# Designing a nanobody against an HTH arsR-type domain-containing protein

The target is an HTH arsR-type domain-containing protein.

Target sequence: MTRIPKEKIISASEGLRAIAHEVRLSVLCNLLNGPMCVQELMEATGAAQSNLSQHLAKMRLMGVICNEKRGQQVYYRIANPAFSELVHALQNIYCPEMCKIAVKEG

Starting nanobody, numbered sequentially like the target: QVQLQESGGGLVQAGGSLRLSCAASGTIYSIYVMGWYRQAPGKEREFVATITSSGNTDYADSVKGRFTISRDNAKNTVYLQMNSLKPEDTAVYYCAVLALESEDSDDYDLYWGQGTQVTVSS

Every structure and outcome here comes from computational prediction rather than measurement.

## CDR2 and CDR3 around target K58 to L61

Problem: The first variant carries Y59I and D107N. In the starting nanobody, the initial reference, Y59 grazes target R60 and D107 forms salt bridges with target R24 and K58. Is the variant predicted to bind worse?

Solution: Yes, it is worse. I59 has no stable contact, and N107 keeps only a hydrogen bond to target R24. Losing the negative charge may be the cost.

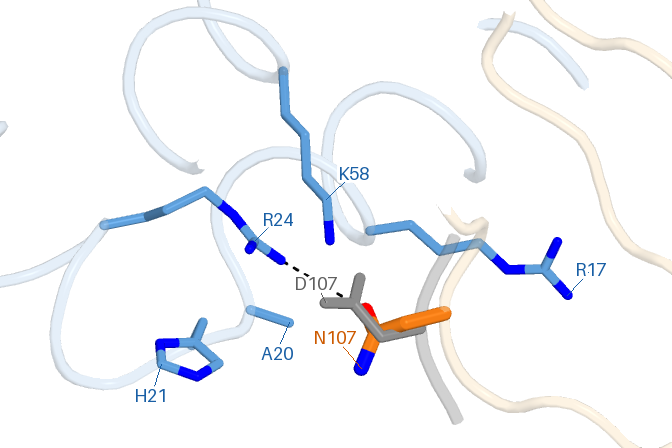
D107N, with the old side chain gray, the new one orange, and target residues including R24 and K58 blue. Here and below, any dashes link polar atoms that lie close in one sampled model; the text follows the consensus of the predictions, so the two can differ.

Problem: Binder T50 lies against target L61 and hydrogen-bonds to its backbone. Binder Y108 touches target R17 and makes a backbone hydrogen bond to target K58. Predict the consequence of T50I with Y108R.

Solution: Engagement is probably far weaker. No reliable complex emerges, so contacts cannot explain why, although isoleucine lacks threonine's hydroxyl and arginine could repel target R17.

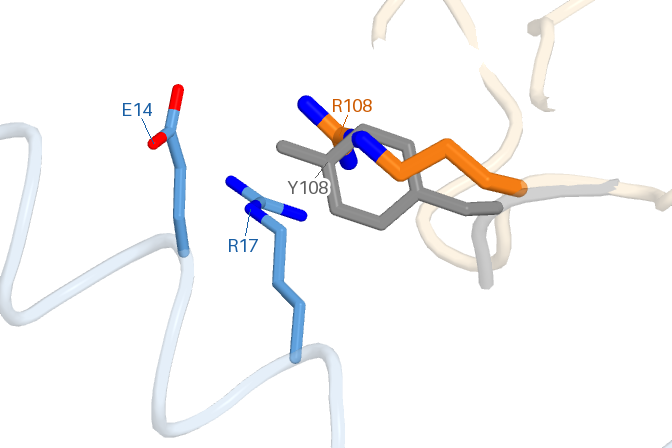
Y108R with target E14 and R17.

Problem: Binder T50 bonds to the backbone of target L61, and binder D58 pairs with target R60. How do T50S and D58N change affinity?

Solution: They probably raise it, and this variant becomes the reference. S50 preserves threonine's contacts, while N58 loses the salt bridge and merely brushes target M62 and G63. Binder Y32, S54 and L100 gain contacts, perhaps because the smaller serine allows a closer fit, though either mutation could be responsible.

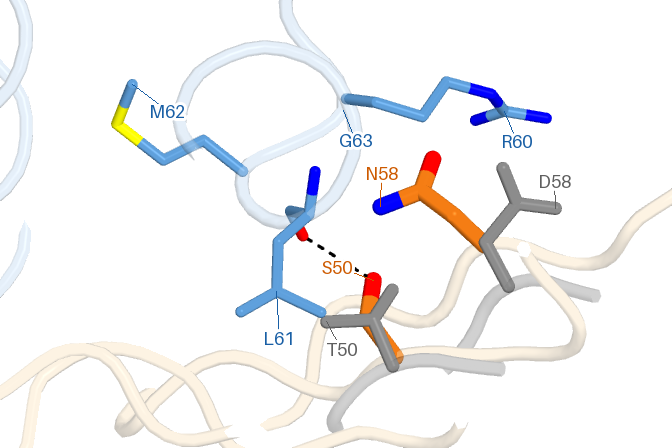
T50S and D58N with target R60, L61, M62 and G63.

## The CDR loops between target E14 and M62

Problem: Binder Y32 rests on target E14, G15, A18 and M62, and binder D107 pairs with target R24 and K58. Is the Y32R, D107W variant predicted to bind more strongly?

Solution: No, it appears to bind far more weakly. R32 gains a salt bridge to target E14, but W107 trades its salt bridges for contact with target H21, likely a poor exchange.

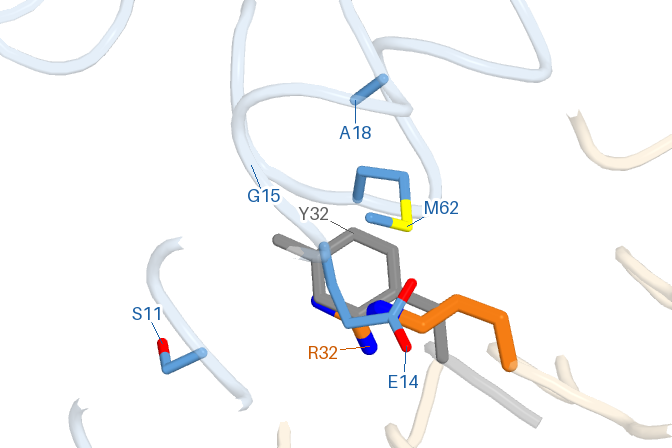
Y32R with target E14, A18 and M62.

Problem: Binder S30 and Y59 only skim target E14 and R60, respectively. Is the S30G, Y59W variant expected to bind worse than the reference?

Solution: No, it is about equivalent and is not kept. G30 makes no lasting contact and W59 still skims target R60, suggesting that neither residue contributes much.

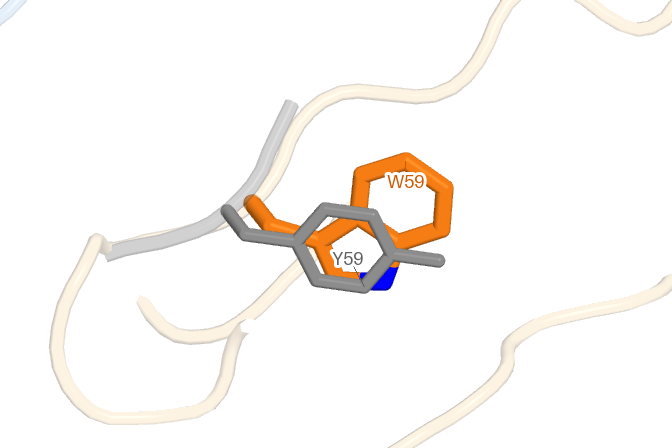
Y59W, with no target residue near enough to draw.

Problem: Binder S50 holds target L61, while the binder's Y108 ring meets target E14, R17 and A18. Predict the consequence of S50T with Y108F.

Solution: Engagement is probably weaker. The hydrogen bonds to target L61 and K58 survive, but T50 loses its packing and the F108 ring meets only target R17. The added methyl or the missing hydroxyl may disturb the fit.

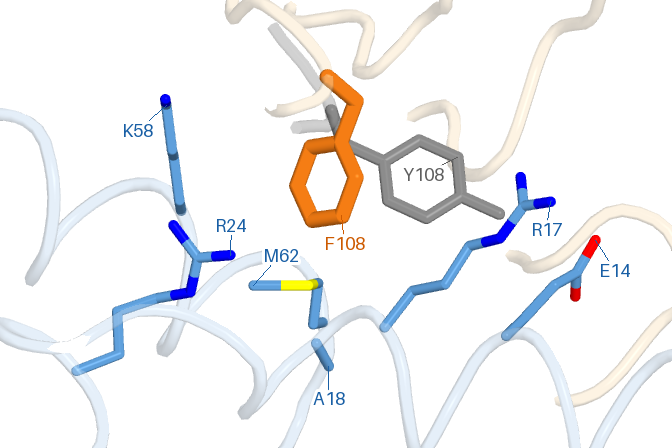
Y108F with target E14, R17, A18 and K58.

Problem: Binder S50 sits against target L61, and binder E103 hardly reaches target R17. How do S50N and E103W change affinity?

Solution: They probably lower it sharply. W103 stays peripheral. N50 still bonds to the backbone of target L61, but binder F47 loses target R60 and L61, so the larger asparagine may wedge this patch apart.

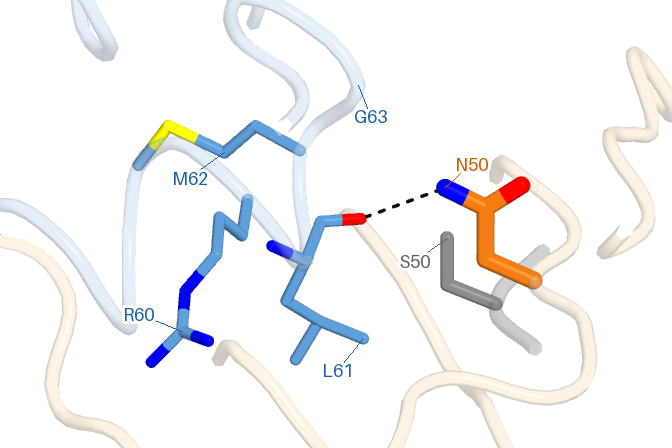
S50N with target R60, L61 and M62.

Problem: Binder Y32 covers target E14, G15, A18 and M62, while binder D109 grazes target K58. Is the Y32N, D109K variant predicted to bind more strongly?

Solution: No, it appears comparable, and the reference stands. N32 only brushes target E14 and M62, and K109 has no stable partner. The ring at position 32 seems dispensable.

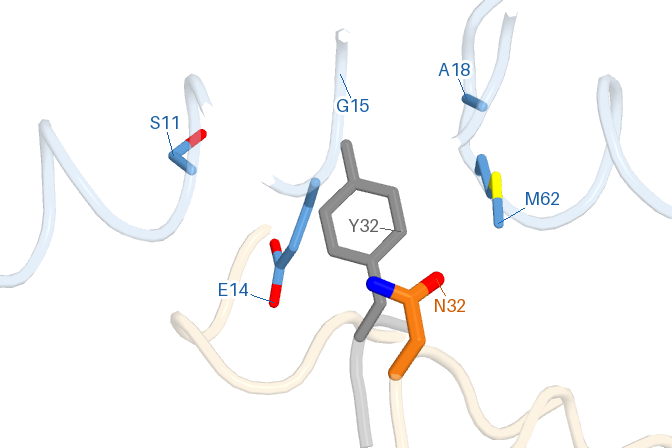
Y32N with target E14, A18 and M62.

Problem: Binder S53 hydrogen-bonds to target E14, and binder Y108 lies against target E14, R17 and A18. Is the S53N, Y108E variant predicted to bind worse?

Solution: No, it is roughly equivalent, so the reference stays. N53 loses the hydrogen bond, but binder T52 gains one to target E14. E108 keeps the backbone bond to target K58 and adds a salt bridge to target R24. Gains and losses plausibly cancel.

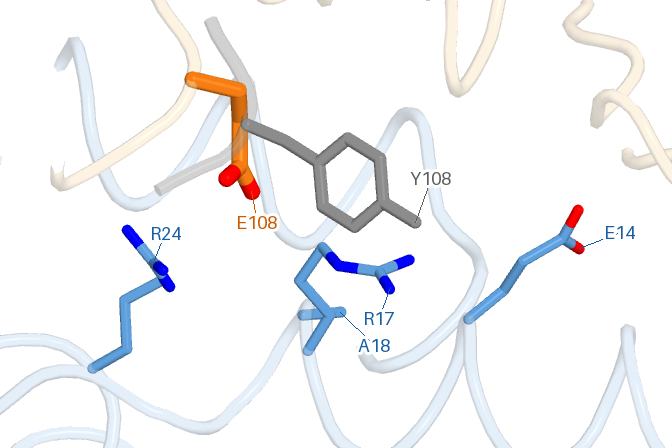
Y108E with target E14, R17, A18 and R24.

Problem: Binder Y32 spans target E14, G15, A18 and M62, and binder S105 makes a backbone hydrogen bond to target R17. Predict the consequence of Y32Q with S105I.

Solution: Engagement probably does not change, and neither mutation is kept. I105 loses its contact, while Q32 touches target M62 and bonds to the backbone of target E14. New contacts from binder T52, S54 and N56 may compensate.

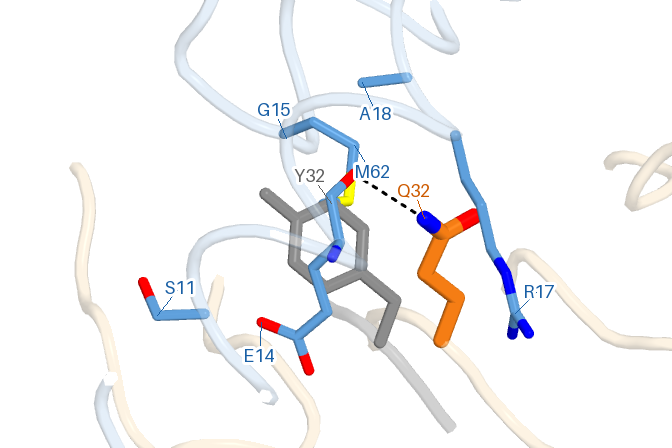
Y32Q with target E14, R17 and M62.

Problem: Binder V33 nestles against target L61 and M62, and binder D107 bridges target R24 and K58. How do V33N and D107Q change affinity?

Solution: They probably lower it. N33 bonds to the backbone of target L61 but leaves target M62, and Q107 scarcely reaches either basic residue. Lost charge pairing, a polar group in a hydrophobic patch, or both may explain it.

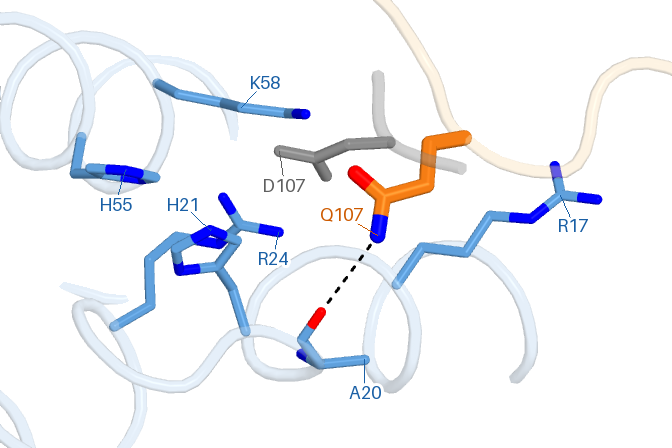
D107Q with target H21, R24 and K58.

Problem: Binder E103 grazes target R17, and binder Y108 leans on target E14, R17 and A18. Is the E103P, Y108M variant predicted to bind more strongly?

Solution: Yes, it appears to, and it becomes the reference. P103 has no stable contact, and M108 retains just the backbone bond to target K58, although binder Y32, T52 and S54 find new contacts. The contacts give no clear explanation; proline may steady the loop.

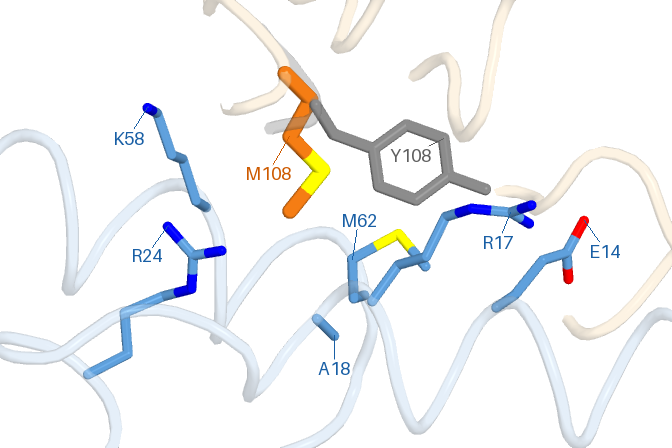
Y108M with target R17, K58 and M62.

Problem: Binder S30 now has no lasting contact, while binder V33 touches target L61 and M62. Is the S30Y, V33A variant expected to bind worse?

Solution: No, it is better and becomes the reference. Y30 hydrogen-bonds to target E14, A33 stays against target L61, and binder T52 picks up target M62. Tyrosine's reach and alanine's compactness could each help.

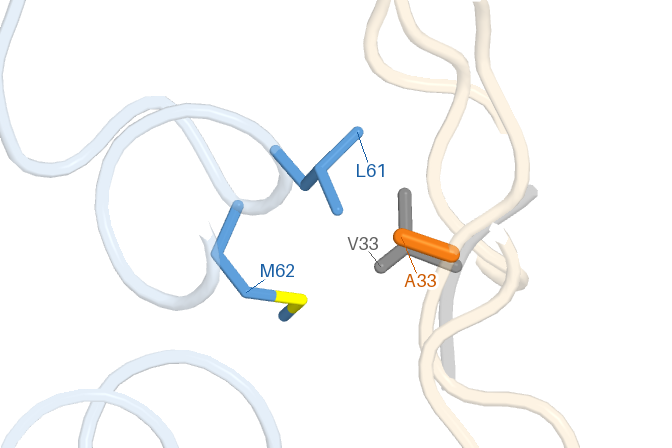
V33A with target L61 and M62.

Problem: Binder Y32 now contacts target E14, R17 and M62, with a hydrogen bond to the arginine, and binder A33 touches target L61. Predict the consequence of Y32I with A33E.

Solution: Engagement is probably much weaker. I32 loses target R17, and E33 lies against target L61 and M62. Since position 32 tolerates some earlier replacements, a charge on this hydrophobic pair is the likelier cause.

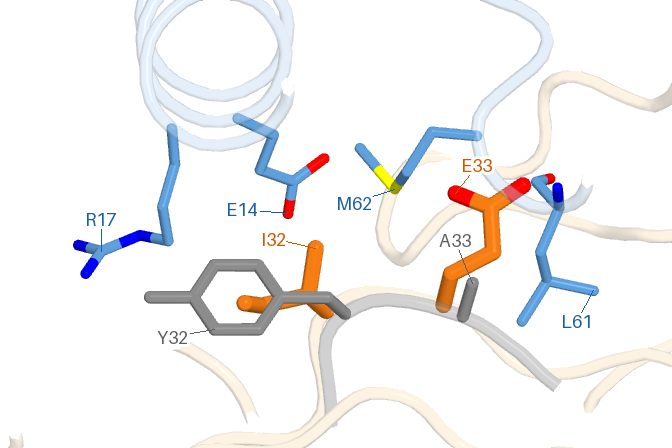
Y32I and A33E with target E14, R17, L61 and M62.

## The pocket around target L61 and the rim near target S11

Problem: Binder S50 hydrogen-bonds to the backbone of target L61, and binder S53 to target E14. How do S50I and S53P change affinity?

Solution: They probably lower it greatly. I50 still touches target L61, but P53 has no stable contact and both hydrogen bonds vanish. Hydrophobic contact apparently cannot replace these hydroxyls.

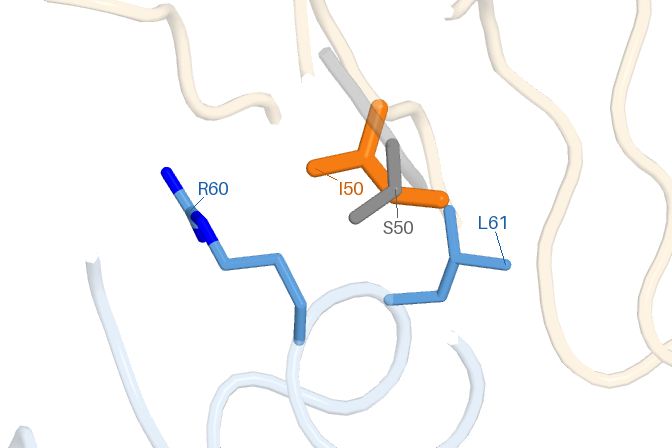
S50I with target R60 and L61.

Problem: Binder S54 touches target S11 and bonds to target E14, while binder L98 rests on target K58 and M62. Is the S54Q, L98V variant predicted to bind more strongly?

Solution: No, it appears comparable and is set aside. Q54 lies against target I10 and S11, and V98 against target K58 and L61. Extra packing by binder A33, M108 and L110 may offset the lost hydrogen bond.

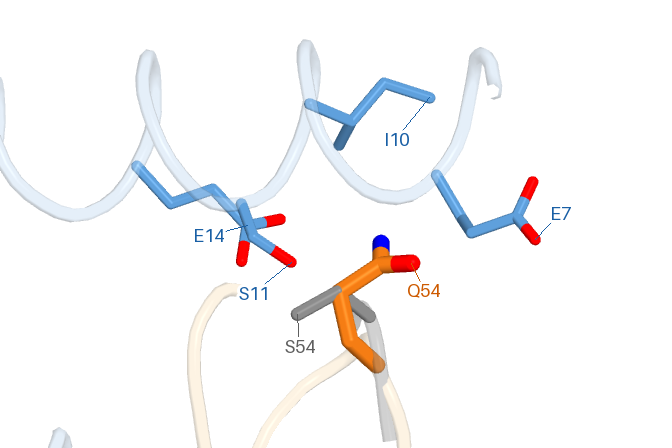
S54Q with target I10, S11 and E14.

Problem: Binder G35 lightly touches target L61, and binder L110 skims target Q54, A57, K58 and L61. Is the G35Q, L110I variant predicted to bind worse?

Solution: Yes, it is far worse. Both new side chains press on target L61, which loses its packing with binder Y37 and F47 and its hydrogen bond with binder S50. Glutamine may fill space that the target's leucine needs.

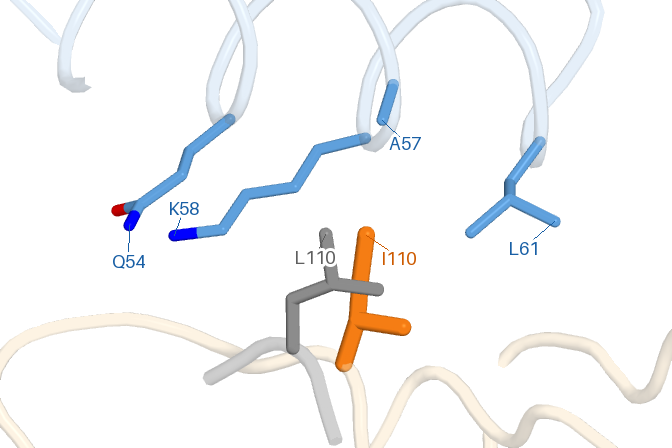
L110I with target Q54, A57, K58 and L61.

## The whole interface

The best design carries S30Y, V33A, T50S, D58N, E103P and Y108M. It is predicted to bind far better than the starting nanobody, with a confidently modelled interface.

Final sequence: QVQLQESGGGLVQAGGSLRLSCAASGTIYYIYAMGWYRQAPGKEREFVASITSSGNTNYADSVKGRFTISRDNAKNTVYLQMNSLKPEDTAVYYCAVLALESPDSDDMDLYWGQGTQVTVSS

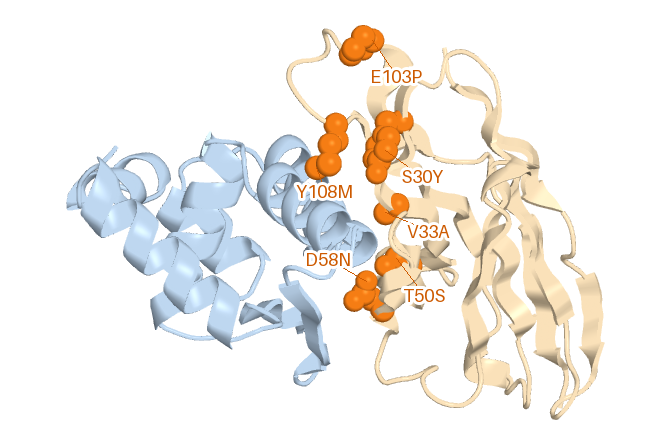
The final complex, with the target pale blue, the binder pale orange and the mutated side chains as orange spheres.

Because the mutations come in pairs, lessons about single positions are inferences. The predictions favor a pocket for target L61, lined by the binder's aromatic Y37 and F47 and its small A33, G35, S50 and A96, with S50 hydrogen-bonding to the target backbone. Binder Y32, T52 and L98 cover the neighboring target M62.

They also favor aspartate at binder position 107, facing target R24 and K58, since every variant that replaces it fares worse. Polar binder residues Y30, S53, S54 and N56 suit target E14 and S11. Binder position 108 needs no aromatic ring and keeps its backbone bond to target K58 with several different side chains.

The changes to avoid, by these predictions, are bulk at binder positions 35 and 50, polar or charged side chains at 33, and loss of the negative charge at 107.